Side-chain recognition between a minibinder and TsaB

A lone tryptophan sits on a largely helical surface of TsaB, the dimerization subunit of the tRNA threonylcarbamoyltransferase complex, here from the Patescibacteria group. That surface was the target for a ranked series of variants of a 63-residue minibinder. All structures and effects on binding were computed, and none was tested by experiment.

Target sequence: MILFINTSQTDLIQLKLIKNDEVVGQLESREEYKQSELLLGMIDKIIKNQRLKIKDLKLVAIVSGPGAFSALRLGVATANALAWSLKIPIIEVKTSEAEDDETLLKALKEKVFNHQSSSNNHQSSVIIPKYGKEPNITESKK

Starting binder: SREEELRAAAKLAKEFIKKYPDDPEAQDEFIGAAAYVIAYGEDLEVILKIKERLREKVKEEMQ

Predicted complex (target, then binder):
Amino acid sequence: MILFINTSQTDLIQLKLIKNDEVVGQLESREEYKQSELLLGMIDKIIKNQRLKIKDLKLVAIVSGPGAFSALRLGVATANALAWSLKIPIIEVKTSEAEDDETLLKALKEKVFNHQSSSNNHQSSVIIPKYGKEPNITESKK
Amino acid sequence: SREEELRAAAKLAKEFIKKYPDDPEAQDEFIGAAAYVIAYGEDLEVILKIKERLREKVKEEMQ
């Protein structure tokens, strides 16, 4: 089971559960500046809706950008903490690869195959997704 | 054990904080998510206590 997390805009939480190249569950929120308040609760909800436990996750996929820096950072922090605490791989997805389910599933299939080709699963749990960060990003953006 | 999980999570939180030192909101999100996994299935009160214990362990790692 793959948990997909997308917080690339200041109002967006998009979660998907993926099994055997199919999206089997999804939740989305469009509430501006509510990501830190809602994200963990929504993750718990999508897992429970599928009658799963957190330890049933085998990989975390996180949108790393481009997008709103402050929003991306919250999703990336949560995704890293989940993956590292569960001792499972984390992989990056570009915003363009998350456009729709077909594009996402294609990208995930390729990224999972390439990850397995490196043949060392323990090391992959420490990947830090890339932010679309530039200097002087202290400005508040929507 | 729970102590081993807390120590491991604190070391990872230290790495995250070192890469993003000016982002306390993201740091707190990391710590909260790690505590959620460590205390999965427990009541909210227990999860919040684990989150606080993890914060203390992070401070120890950062000295």

At the start, the binder's first helix reached target W84, A77 and I128, and D23 in the following loop formed a salt bridge with target R73. The second helix lay along target L74 to L86 and also met L40, D44 and I54. Each design was made from the best one so far, called the parent.

The A26T/Y36H design was predicted to bind more weakly than its parent. Binder A26 had rested against target R73, while Y36 had lain among target L40, I54 and L82 and hydrogen-bonded to D44. The variant could not be placed reliably. Histidine may have been too short to do the tyrosine's work, but the two changes were not separated.

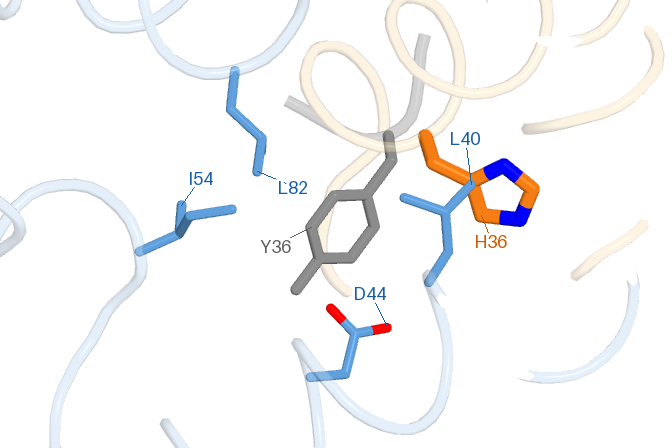
Y36H, with the old side chain in gray, the new one in orange, and target L40, D44, I54 and L82 in blue. Throughout, dashed lines are the polar contacts of just the one model drawn; the description keeps to bonds found in a majority of the models.

With L12I/A33W, the modelled interaction was undermined. Binder L12 had touched target W84, and A33 had faced target L40 and T78. No dependable complex emerged, though a tryptophan in place of so small a residue could plausibly hold the helices apart.

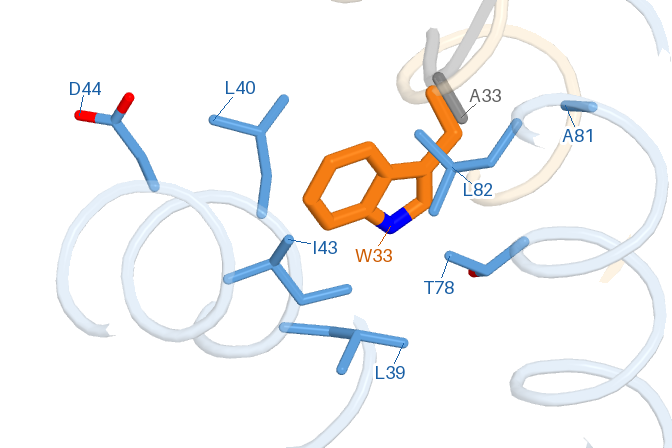
A33W amid target L40, I43, T78, A81 and L82.

The K19R/A33S design was expected to bind less tightly than the parent. Binder K19 had leaned on target I128, and the new contacts were uncertain. Serine may have been too polar for the spot beside target L40, although the arginine could also have contributed.

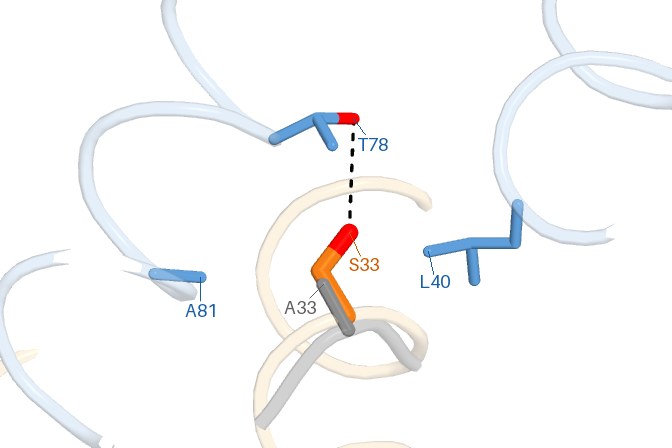
A33S beside target L40, T78 and A81.

Built from the same parent, G32F/Y40G was the stronger binder in prediction. Binder G32 had only grazed target L40, whereas F32 packed against it, and A33 lost its contact with that leucine. In the binder's loop, G40 gave up the tyrosine's contacts with target K53 and I54. Covering a leucine with an aromatic ring may have outweighed that loss, but neither change was tried alone. Both were carried forward.

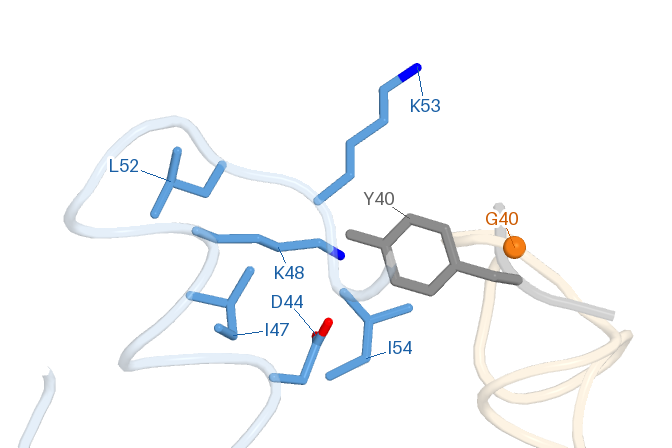
Y40G near target K48, K53 and I54.

Modelled with the target, E29A/A34L appeared to be a stronger binder and became the parent. Binder E29 had touched target L74 and hydrogen-bonded to T78, while A29 merely brushed that area. L34 settled onto target A81, which the alanine had scarcely reached. The gain could reflect added nonpolar packing, removal of a charge from a mostly nonpolar patch, or both.

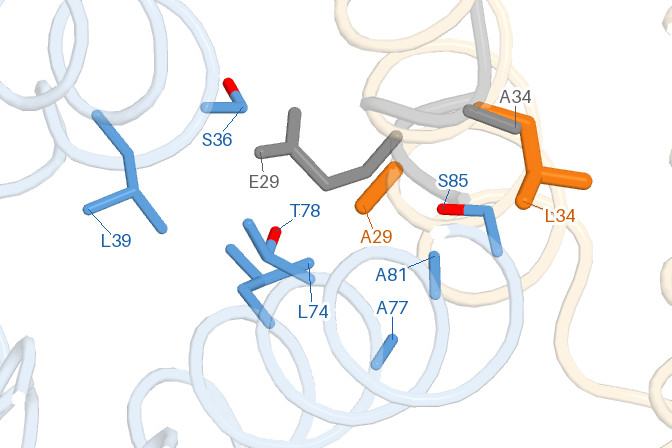
E29A/A34L with target L74, A77, T78, A81 and S85.

Owing to Y20W/Y36N, the predicted interaction was severely undermined. Binder Y20 had rested on target I128 and Y131, and Y36 had still occupied its site by target D44. The variant's position was unresolved, but a small, polar asparagine would probably replace little of the ring's packing.

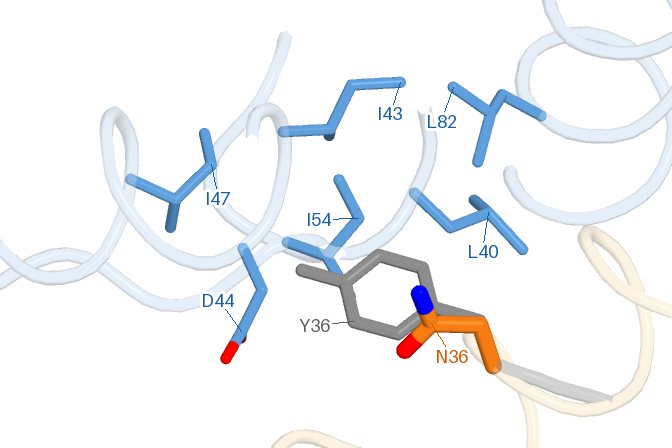
Y36N, laid onto the parent's pose, with target L40, D44, I54 and L82.

The G41Y design was computed to bind far less tightly than the parent. This binder loop glycine had made only glancing contact with target K48, and the variant had no reliable placement, so contacts did not explain the loss. The loop may need a backbone shape that glycine adopts most easily.

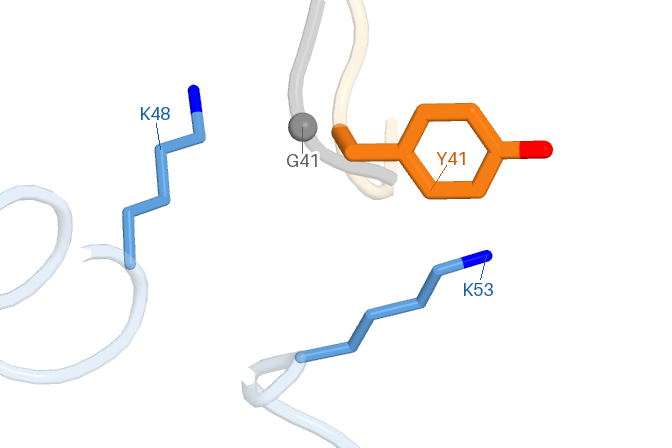
G41Y near target K48 and K53.

Compared with its parent, K19I/D23M was much the weaker binder in prediction. Binder K19 had by now hardly reached target I128, but D23 had kept its salt bridge to target R73. No trustworthy arrangement was found. Methionine cannot form that charge pair, which was a plausible cause.

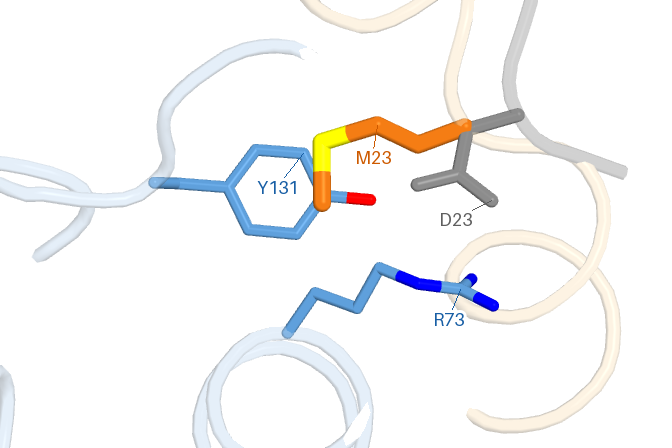
D23M, laid onto the parent's pose, with target R73 and Y131.

D23Y alone, modelled in the complex, seemed a far weaker binder. The tyrosine lay against target F69 and R73, but the salt bridge was gone, and binder E25 no longer packed against target R73 and L74. Added aromatic contact apparently could not make up for these losses.

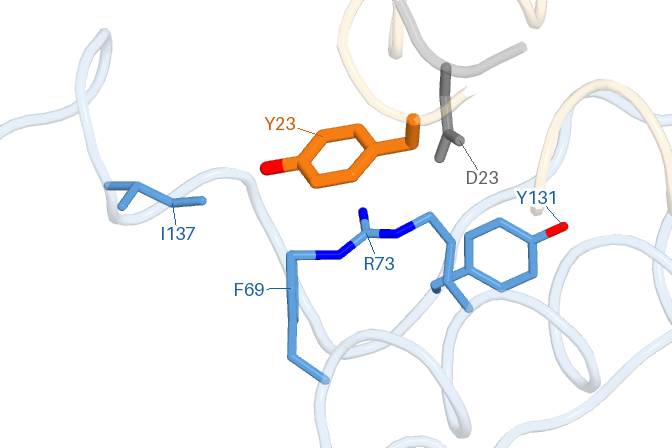
D23Y with target F69, R73, Y131 and I137.

With F16A/D23E, the computed interaction was greatly weakened. Binder A16 lost the phenylalanine's contacts with target A77 and I128. E23 kept the salt bridge to target R73, but binder E25 lost its own, along with its packing there and on target L74. New contacts from binder Y20 and A26 to that arginine, and from Y20 to target A77, did not compensate. Either the missing ring or the longer acid could have been responsible.

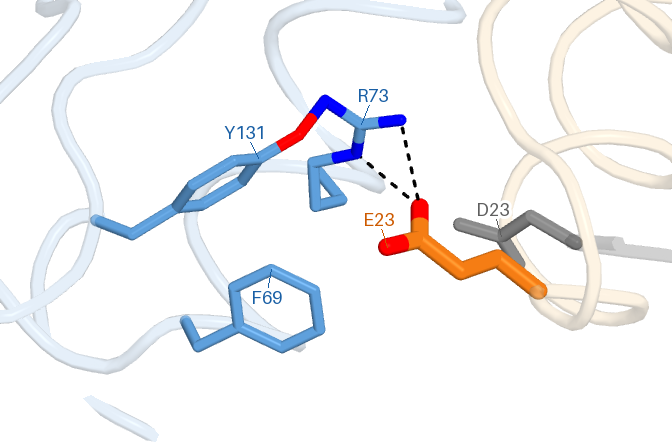
D23E with target F69, R73 and Y131.

The D23Q/L34I design was predicted to hold the target far less tightly than the parent. Binder I34 reached target W84 as well as A81. Q23 still touched target R73 but formed no salt bridge, and binder E25 lost its hold on target R73 and L74. Leaving the arginine without either acidic partner was the likelier cause.

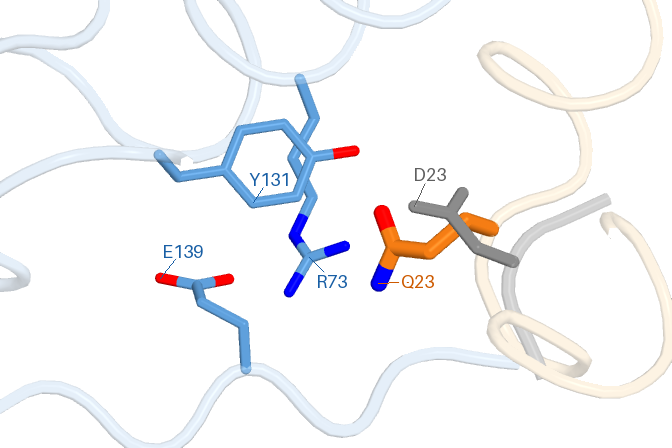
D23Q with target R73, Y131 and E139.

Made from the same parent, Y36L was expected to be much the weaker binder. Its complex could not be modelled with confidence, but this single change isolated the tyrosine. Leucine is hydrophobic, yet lacks both the broad ring and the hydroxyl that bonded to target D44, suggesting that nonpolar character alone was insufficient.

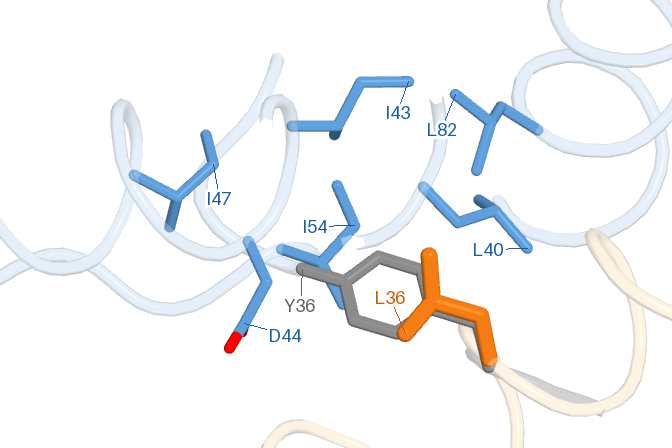
Y36L, laid onto the parent's pose, with target L40, D44, I54 and L82.

The L12A design appeared in the model to be a stronger binder, and it became the parent. Binder A12 still touched target W84, and binder L34 now packed against that tryptophan too. Trimming the first helix's side chain may have let the indole settle against the second helix.

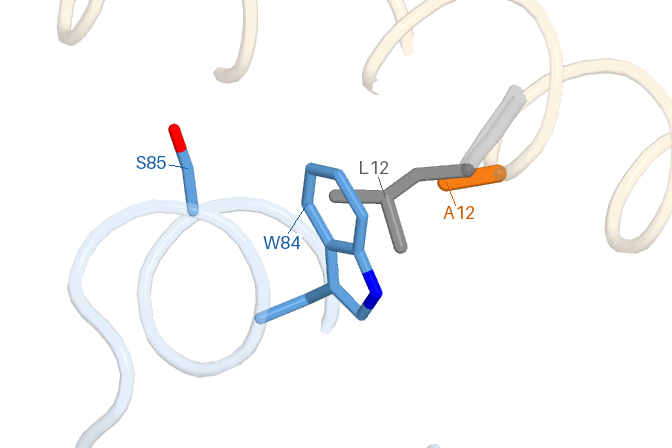
L12A beside target W84 and S85.

As a result of F16W/Y36I, the predicted interaction was badly undermined. In the parent, binder F16 had covered target A77, and Y36 had met target L40, D44 and I54. The new contacts could not be established. Isoleucine cannot supply the side-chain hydrogen bond, and the tryptophan may have added crowding.

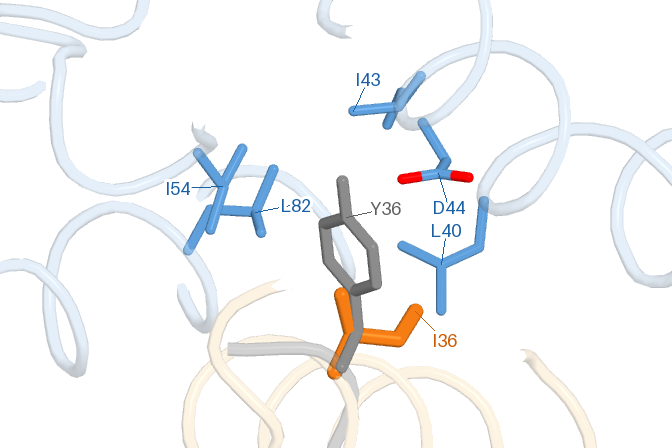
Y36I, laid onto the parent's pose, with target L40, D44 and I54.

The F30M/Y36L design was computed to bind far less tightly than the parent. Binder F30 had spanned target A77, N80 and A81, and the variant found no convincing fit. Because Y36L alone had already fared badly, the result said little about methionine at position 30.

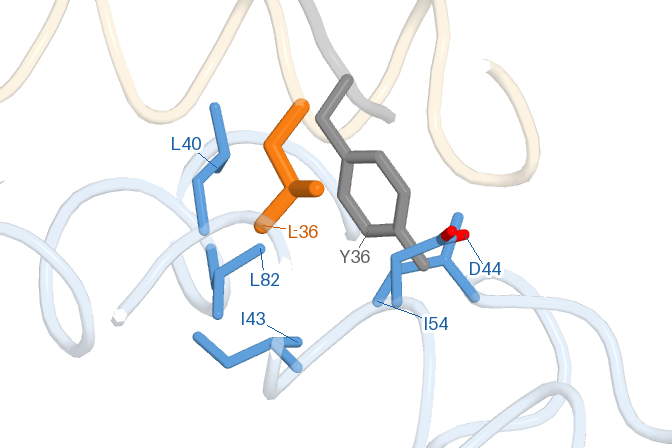
Y36L among target L40, I43, D44, I54 and L82.

Built alone on the parent carrying A12, Y36L was again much the weaker binder in prediction. This time the leucine could be seen against target L40, I43 and D44, without the hydrogen bond or the reach to I54. Binder E42 gained a backbone hydrogen bond to target K48 while E25 lost its packing on target R73 and L74, suggesting that the binder had shifted.

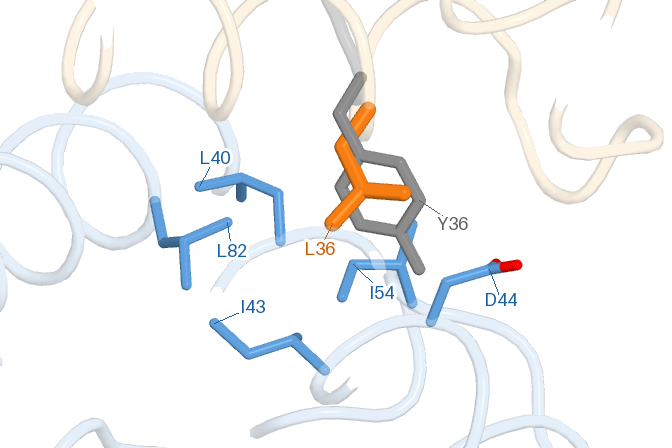
Y36L with target L40, I43, D44 and I54.

Modelled with the target, A8E/Y36M seemed a weaker binder. Binder position 8 only skimmed target W84 before and after. M36 contacted target L40, I43, D44 and I54 but made no hydrogen bond. Binder E42 and E25 changed as they had with Y36L, and K19 left target I128. Methionine's reach may explain why the loss was smaller than with leucine, although that change was not isolated.

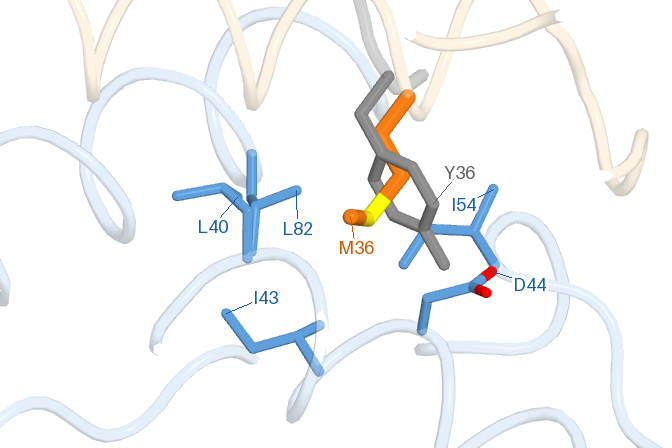
Y36M with target L40, I43, D44 and I54.

The best design overall carried L12A/E29A/G32F/A34L/Y40G. It had a confidently modelled interface and was predicted to bind far better than the start.

Final binder: SREEELRAAAKAAKEFIKKYPDDPEAQDAFIFALAYVIAGGEDLEVILKIKERLREKVKEEMQ

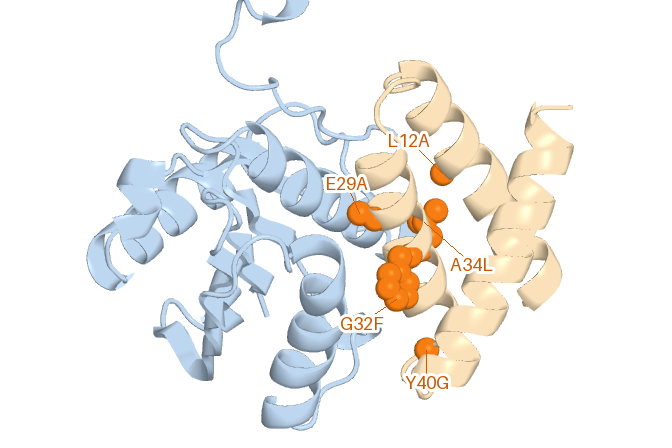
The whole final complex, with the target in pale blue, the binder in pale orange, and side chains that differ from the start as orange spheres.

The predictions favored a nonpolar binder face held between two polar anchors. One was Y36, with its ring against target L40 and I54 and its hydroxyl bonded to D44. The other was D23, which joined E25 in pairing with target R73. Between them, binder F16 and F30 covered the area around target A77, F32 covered L40, L34 met A81 and W84, and V37 met S85 and L86.

The predictions also favored small binder residues nearby: alanine at 12, 29 and 33, and glycine at 40 and 41. Only the preferences at 12, 23, 36 and 41 rested on single changes. The clearest things to avoid were replacing the tyrosine at 36, giving up the short acid at 23, and putting a bulky residue in the loop at 41.